# Minibinder variants against protein-L-isoaspartate O-methyltransferase

The target is protein-L-isoaspartate O-methyltransferase from Pseudomonadota.

Target sequence: MNLEIARFNMVEQQIRPWNVFDEKVLKLLQTIKREDFVEEQYRNLALSDIELVLPGEQKMLFPRIEARLLQELELNKKDKVLEIGTGSGYVTALLAKLTDFVYSIEINDINKQFAINNLMKAGIKNVSILEADGIHGLENKAPFDKIFVGGSLPEINNELKHQLKVGGKLVAIVGDAPIMHAVVVTKVSETEFNETKLFETSVERLISTSTSTFIF

Starting binder sequence: GVDEAAAAFAAEVLEAYPEVEVSEELREYILESTRQNIAMLAVVLSDSPEEEFQADLALFKDELRDGFERDIAMQKARNEEDRRNGGGPRRRR

A model of the two together, with the target as the first chain:
Amino acid sequence: MNLEIARFNMVEQQIRPWNVFDEKVLKLLQTIKREDFVEEQYRNLALSDIELVLPGEQKMLFPRIEARLLQELELNKKDKVLEIGTGSGYVTALLAKLTDFVYSIEINDINKQFAINNLMKAGIKNVSILEADGIHGLENKAPFDKIFVGGSLPEINNELKHQLKVGGKLVAIVGDAPIMHAVVVTKVSETEFNETKLFETSVERLISTSTSTFIF
Amino acid sequence: GVDEAAAAFAAEVLEAYPEVEVSEELREYILESTRQNIAMLAVVLSDSPEEEFQADLALFKDELRDGFERDIAMQKARNEEDRRNGGGPRRRR
């Protein structure tokens, strides 16, 4: 199977060398078929070190960035997770396999329907996909053990951070092009957060209906 | 082959931005990343018609170029920051 060789190569040659060493994450990347979460025309490119276009005109993250951010959350099977930017549902599936339940928010209806179909075909059931603007989180289901932001933000707002449980973690890519930073935020107490920069990158802005978040 | 195709593409990307001083590290990354991705595509499509391979390669190149252009833009921004802070030919590391 040519895609199985490519999946092995993605994990061993693209992802592991990029400081991804959590064996639960690496094993999951071998199990969940990324090519089942992309449009048919991109199926042969699904395991390449590129950002693939979604049906709703946003882009998926690089596989190495998805994997690295997933690792940095330190996911536990009992976790309740918020994902902002469902996209294809690929990261949603990875989160769901490693945790208790995932709430995932997608503003674009085309991408939402794409993700729901992909998740259903993959047999992923411990998820709830909501069509909404996720920039302000999901207060009525808060607090969350972990928060995954699937597109870039100018900064992490206080609303999102306060929706973490104490001890919880949030990953996001923050800043403005051309240099952004992937960060992990840990809620140390009800009033104290620790933020650690992970690496430099640049990714597409998370889409919001607020006019302040559409500025590029 | 793969090595020749990767070298040609990496050169094309870098030559589009001659005004940017690209570090040896970024230059090597662009070349190696291209090589690895073309090799992966060749594995995936080893039994496919040449036309399918070329169509997928073209899509691949568009997306890979976009990623490298962001990497080059980051390098340009770092160079401008270094010039502003350090200035002149006696730059420290």

All structures and all statements about binding here come from calculation, and none has been measured experimentally.

## Side chains facing the target's Lys59, Asn2 and Asn44

The first mutant changes the binder's aspartate 66 to glutamine, in helix 3, and predicted binding is essentially unchanged. Asp66 forms a salt bridge with the target's Lys59, and the neutral amide of Gln66 hydrogen bonds to the same lysine. A polar partner therefore seems sufficient here, even without a charge. The starting design remains the running best.

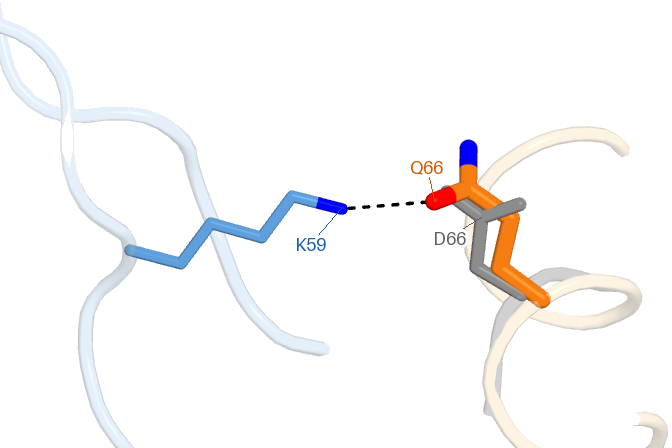
Aspartate 66 to glutamine beside the target's Lys59, with the old side chain in gray, the new one in orange and the target residue in blue. The close-ups each come from a single predicted structure, whose polar contacts are dashed; only those that persist from model to model count as bonds in the text.

Mutating serine 46 to tyrosine, in the loop after the binder's helix 2, is predicted to be tolerated. The serine hydrogen bonds to the target's Asn2, whereas the much larger tyrosine only grazes it. That bond apparently contributes little, but the ring offers no advantage and is not kept.

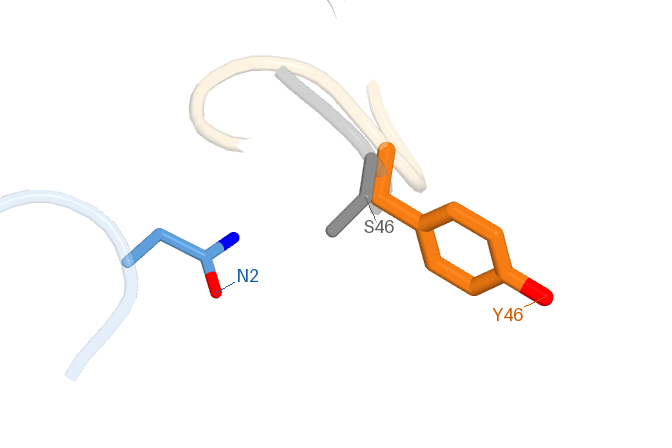
Serine 46 to tyrosine, next to the target's Asn2.

Changing the binder's leucine 45 to serine, in helix 2, has a neutral predicted effect. Leucine rests against the target's Asn44, which the shorter serine scarcely reaches. This packing also looks dispensable, and the starting design stays in place.

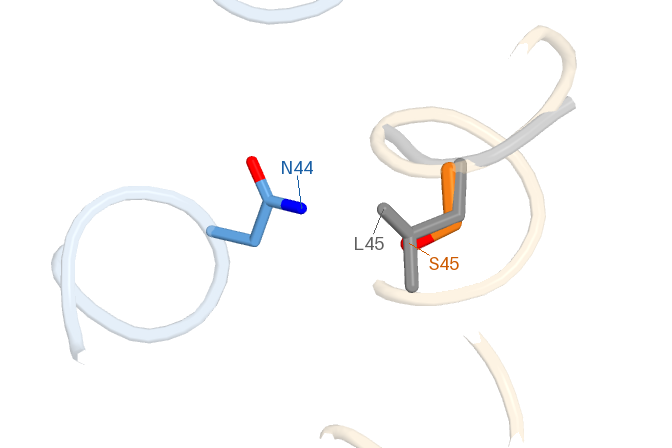
Leucine 45 to serine, with the target's Asn44.

## Along helix 2 and the far end of helix 3

The mutant that takes tyrosine 29 to tryptophan, in the binder's helix 2, is superior by the score. Tyrosine hydrogen bonds to the target's Arg64, while tryptophan lies against that residue. A broad, electron-rich indole is a good partner for arginine, which may explain the gain. Elsewhere, binder Leu59 meets target Leu45, and the backbone of binder Val44 loses its hydrogen bond to target Asn2. This mutant becomes the running best.

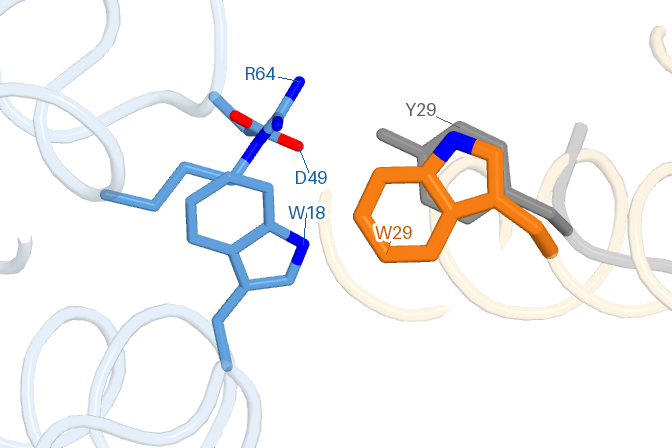
Tyrosine 29 to tryptophan among the target's Trp18, Asp49 and Arg64.

With arginine 70 changed to lysine in the binder's helix 3, predicted binding stays about the same. Lysine preserves the salt bridge to the target's Glu51 and the hydrogen bond to the backbone of its Ser202, and also leans on that serine. Binder Phe60 gains contact with target Leu45. Either positive side chain seems able to do this job, and Arg70 is retained.

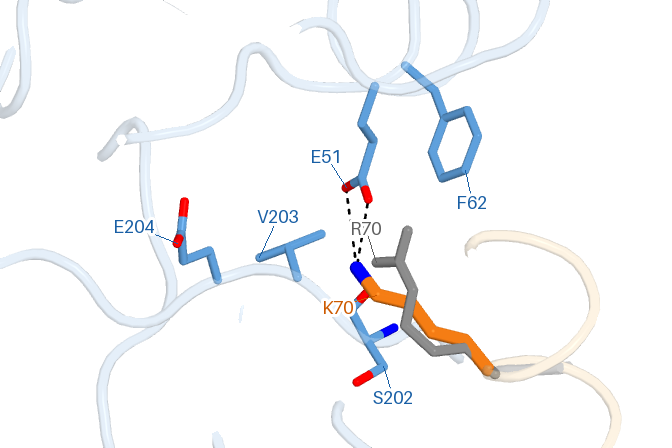
Arginine 70 to lysine, with target residues including Glu51, Phe62 and Ser202.

The calculation disfavors mutating the binder's tryptophan 29 to glutamine. The packing against the target's Arg64 disappears, and glutamine finds no lasting partner. Although binder Phe60 again picks up target Leu45, this evidently does not make up for the missing ring, so Trp29 stays.

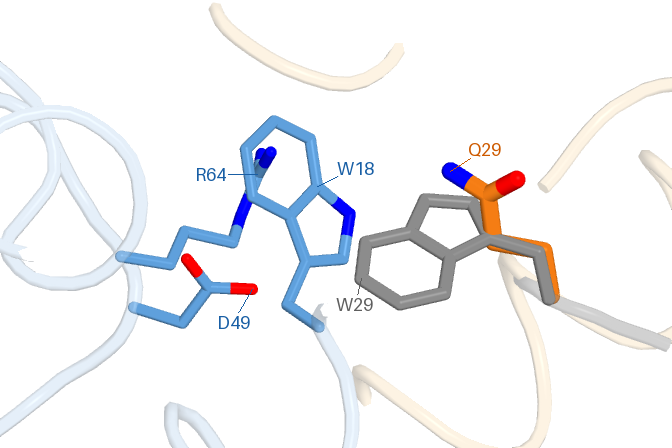
Tryptophan 29 to glutamine, near the target's Trp18, Asp49 and Arg64.

For valine 43 to glutamine, in the binder's helix 2, the predicted effect is negative. The backbone hydrogen bond to the target's Asn2 survives, but the side chain exchanges nonpolar contact with target Ile5 for a hydrogen bond to target Asn9. Binder Met40 also loses touch with target Met10, while binder Leu41 reaches target Leu45. The new interactions probably fail to repay the lost packing, and Val43 is kept.

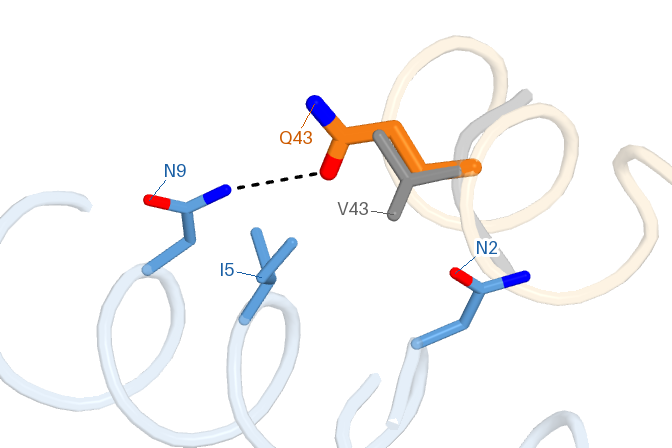
Valine 43 to glutamine, alongside the target's Asn2, Ile5 and Asn9.

Changing the binder's tryptophan 29 to isoleucine reduces predicted binding. Like glutamine, isoleucine gives up the target's Arg64 and makes no persistent contact in its place. Hydrophobicity alone thus appears insufficient: of the residues tried here, only the aromatic ones engage the arginine. The running best keeps its tryptophan.

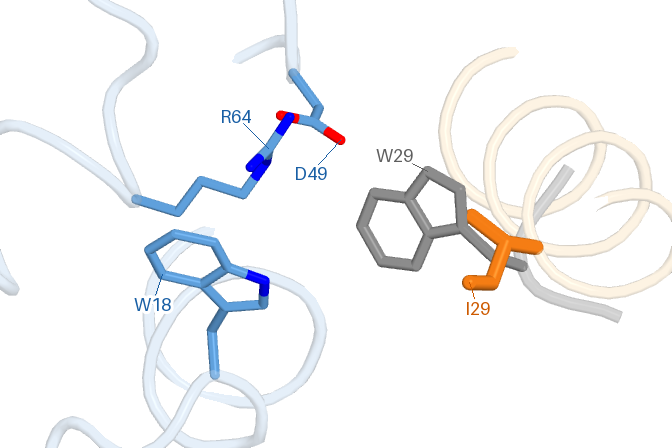
Tryptophan 29 to isoleucine, shown with the target's Trp18, Asp49 and Arg64.

In the binder's helix 3, alanine 77 to leucine is predicted to be severely damaging. Alanine sits against the target's Ile179, and leucine touches both Ile179 and Pro178. Binder Ala73 also meets that proline, while binder Leu59 parts from target Leu45. These contacts do not readily explain so large a penalty, though the extra bulk may disturb how the helix seats against the target's loop. The mutation is discarded.

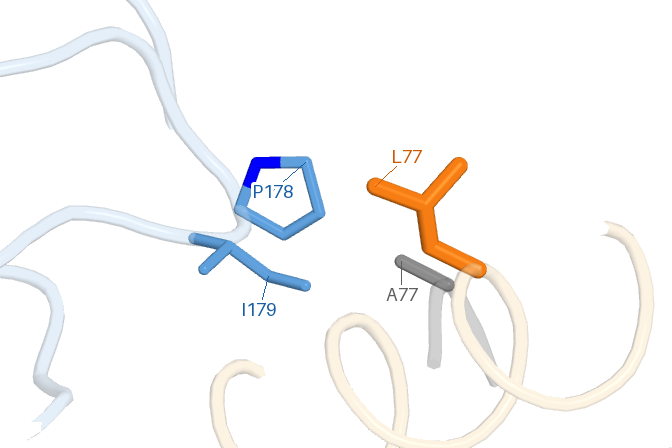
Alanine 77 to leucine, beside the target's Pro178 and Ile179.

The mutant carrying asparagine 37 to tryptophan, in the binder's helix 2, is far inferior by the score. Asparagine fits against the target's Asp49 and hydrogen bonds to its backbone. Tryptophan spreads over target Gln14, Leu47, Ser48 and Asp49 but loses that bond. In addition, binder Trp29 separates from target Arg64 and binder Met40 from target Met10, although binder Phe60 gains target Leu45. The large ring plausibly makes room for itself at the expense of other helix 2 contacts, and Asn37 remains.

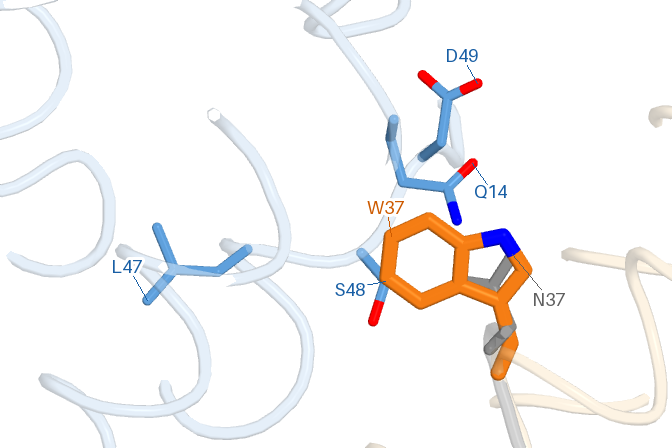
Asparagine 37 to tryptophan among the target's Gln14, Leu47, Ser48 and Asp49.

## Between the target's first helix and its loop around Asp49

Mutating methionine 40 to asparagine, in the binder's helix 2, greatly improves predicted binding. Methionine lies among the target's Ala6, Asn9, Met10 and Leu47. Asparagine stays against Ala6 and hydrogen bonds to Asn9 and to the backbones of Ala6 and Leu47. A site that looks suited to a nonpolar residue thus offers polar groups, and satisfying them with a compact amide is a likely source of the gain.

Other contacts shift as well. Binder Asn37 trades its bond to the target's Asp49 backbone for one to target Gln14. Binder Asp56 and Phe60 settle against target Leu45, while binder Leu59 leaves target Tyr42 and Leu45. The running best now carries Trp29 and Asn40.

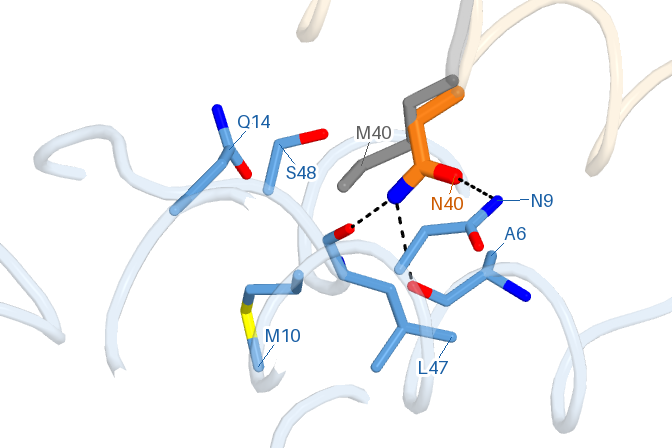
Methionine 40 to asparagine, with target residues including Ala6, Asn9, Met10 and Leu47.

One helical turn away, the binder's glutamine 36 to serine is predicted to be tolerated. Glutamine hydrogen bonds to the backbone of the target's Gln13 and lies along its Gln14, whereas serine hardly reaches either. Binder Asp56 and Phe60 lose target Leu45, but binder Asn37, Glu63 and Arg70 gain contacts with target Asp49, Ile50 and Phe62, respectively. These shifts may offset one another, and the mutation is not carried forward.

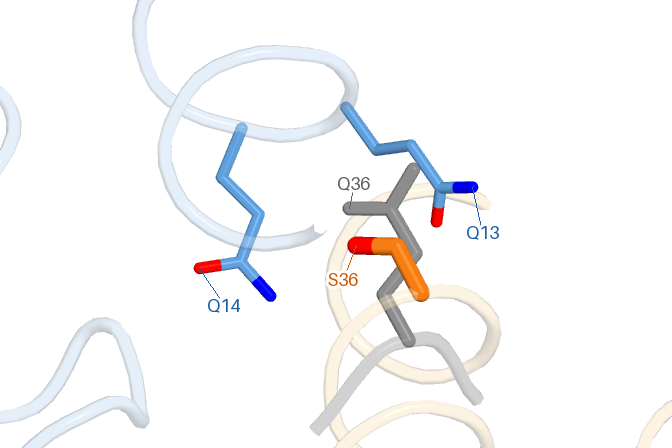
Glutamine 36 to serine, facing the target's Gln13 and Gln14.

Phenylalanine 60 to leucine, in the binder's helix 3, is favored by the calculation. The ring touches the target's Leu45, Ser48 and Ile50, and leucine keeps only Ile50. However, binder Asn37 regains its bond to the target's Asp49 backbone, binder Glu52 hydrogen bonds to target Asn44, and binder Leu59 replaces Asp56 against target Leu45. Binder Arg70 is also no longer close to the like-charged target Lys59. The smaller side chain may let the surrounding interface fit better, and Leu60 joins the running best.

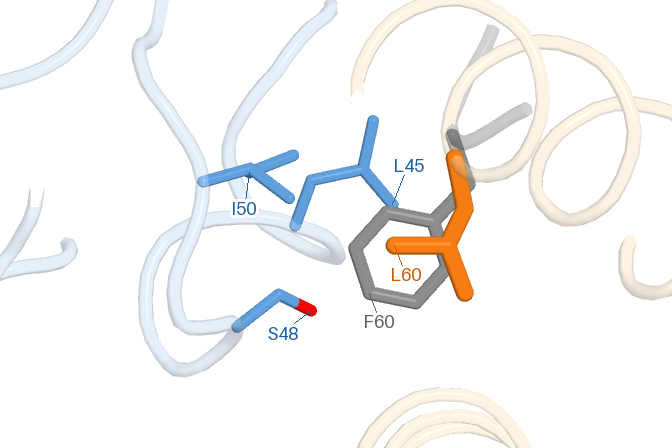
Phenylalanine 60 to leucine, next to the target's Leu45, Ser48 and Ile50.

## Positions facing the target's amino-terminal region, Asn44 and Pro178

On this background, the binder's serine 46 to tyrosine leaves predicted binding about level. As before, a hydrogen bond to the target's Asn2 gives way to a glancing contact. The backbone of binder Val43 now bonds to Asn2, perhaps in compensation, and binder Asn37 loses its bond to target Gln14. Ser46 is retained.

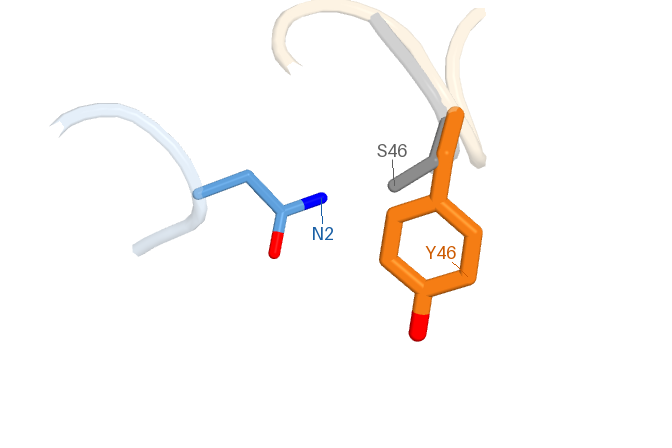
Serine 46 to tyrosine, shown with the target's Asn2.

The calculation is indifferent to changing the binder's glutamine 36 to glutamate. Glutamate still rests on the target's Gln14 but loses the packing and backbone hydrogen bond at target Gln13, consistent with a carboxylate having no hydrogen to donate. The bond from binder Asn37 to target Gln14 also goes. Gln36 stays, although both of its replacements suggest that its hydrogen bond is optional.

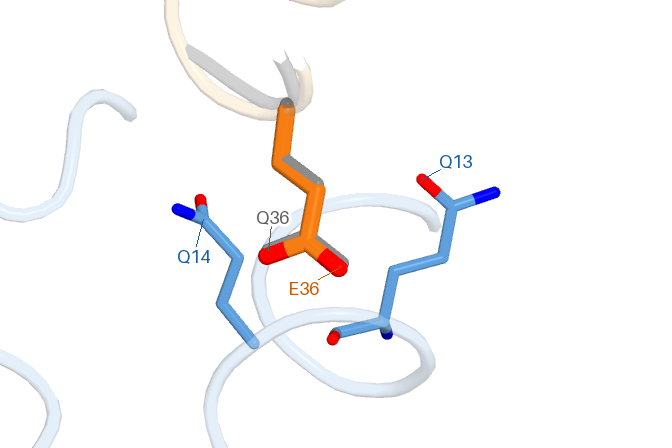
Glutamine 36 to glutamate, beside the target's Gln13 and Gln14.

Glutamate 52 to serine, in the binder's helix 3, has no appreciable predicted effect. Serine loses the hydrogen bond to the target's Asn44 and makes no stable contact, and binder Asn37 again releases target Gln14. Binder Asp56 also bonds to Asn44 in the running best, which may make Glu52 redundant. The mutation is not adopted.

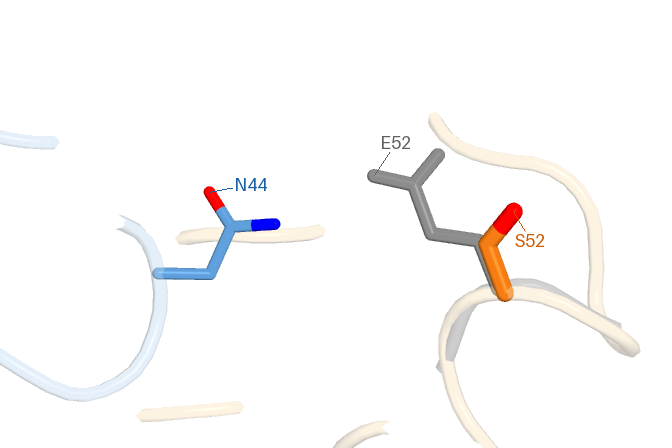
Glutamate 52 to serine, near the target's Asn44.

Further along the same helix, alanine 73 to tryptophan is neither superior nor inferior by the score. Both residues merely brush the target's Pro178, so the indole probably points into solvent. The bond between binder Asn37 and target Gln14 is lost here too, and the running best keeps Ala73.

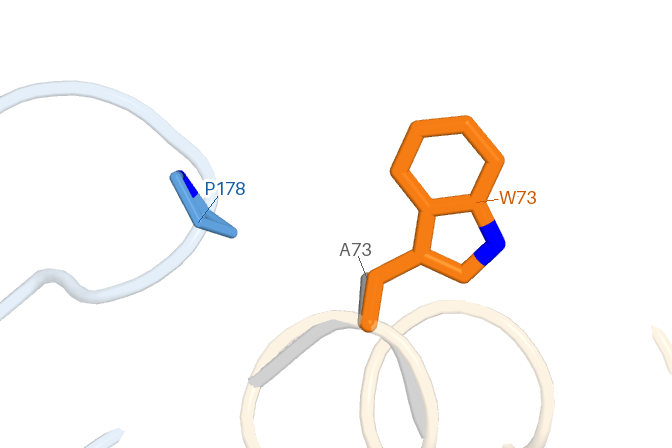
Alanine 73 to tryptophan, with the target's Pro178.

Mutating valine 44 to methionine, in the binder's helix 2, is predicted to be tolerated without benefit. Methionine maintains contact with the target's Leu3 and Asn44 and adds its Ala6, but the backbone hydrogen bond to target Asn2 disappears. Binder Asn37 loses its bond to target Gln14, and binder Met74 parts from target Glu200. The added packing may simply balance these losses, and Val44 stays.

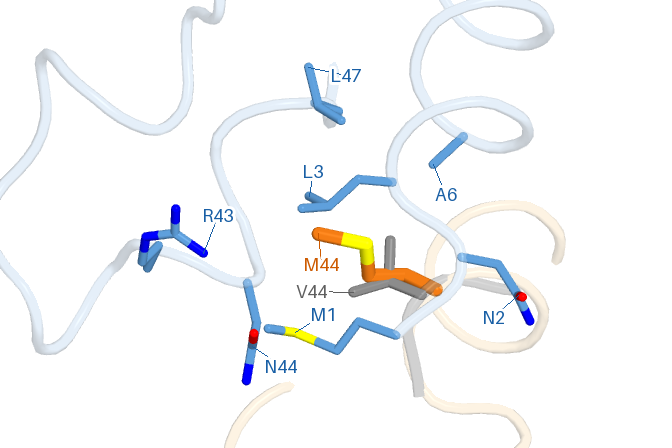
Valine 44 to methionine, with target residues including Asn2, Leu3, Ala6 and Asn44.

## The interface as a whole

The best design of the series combines tyrosine 29 to tryptophan, methionine 40 to asparagine and phenylalanine 60 to leucine. It is far superior to the start by the score, and its interface is predicted with confidence.

Final binder sequence: GVDEAAAAFAAEVLEAYPEVEVSEELREWILESTRQNIANLAVVLSDSPEEEFQADLALLKDELRDGFERDIAMQKARNEEDRRNGGGPRRRR

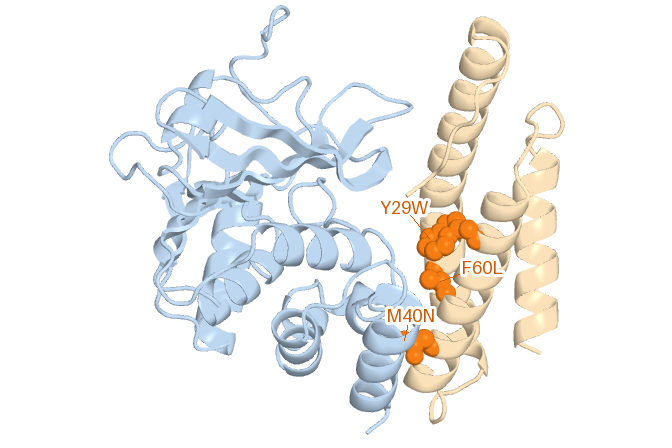
The final complex, with the target in pale blue, the binder in pale orange and the side chains that differ from the start as orange spheres.

On the binder's helix 2, the predictions favor a large aromatic residue at position 29, where tryptophan lies against the target's Trp18 and Arg64. They favor compact amides at positions 37 and 40, which hydrogen bond to the target's first helix and to its backbone at Leu47 and Asp49. At position 43, nonpolar valine against target Ile5 is preferred to glutamine.

On helix 3, the predictions favor leucine over phenylalanine at position 60, beside target Ile50, and a small residue at position 77, against target Ile179. Position 70 accepts arginine or lysine opposite target Glu51. The model also pairs binder Glu63 with target Lys59, binder Leu64 with target Ile50, and binder Met74 and Arg78 with target Glu200, but no mutant tests these positions.

Binder positions 36, 44, 45, 46, 52, 66 and 73 tolerate the individual substitutions tried, without predicted gain. The changes to avoid, according to the calculation, are removing the aromatic ring at 29, placing glutamine at 43 and, above all, adding bulk at 37 or 77, where the larger side chains touch more of the target yet sharply reduce predicted binding.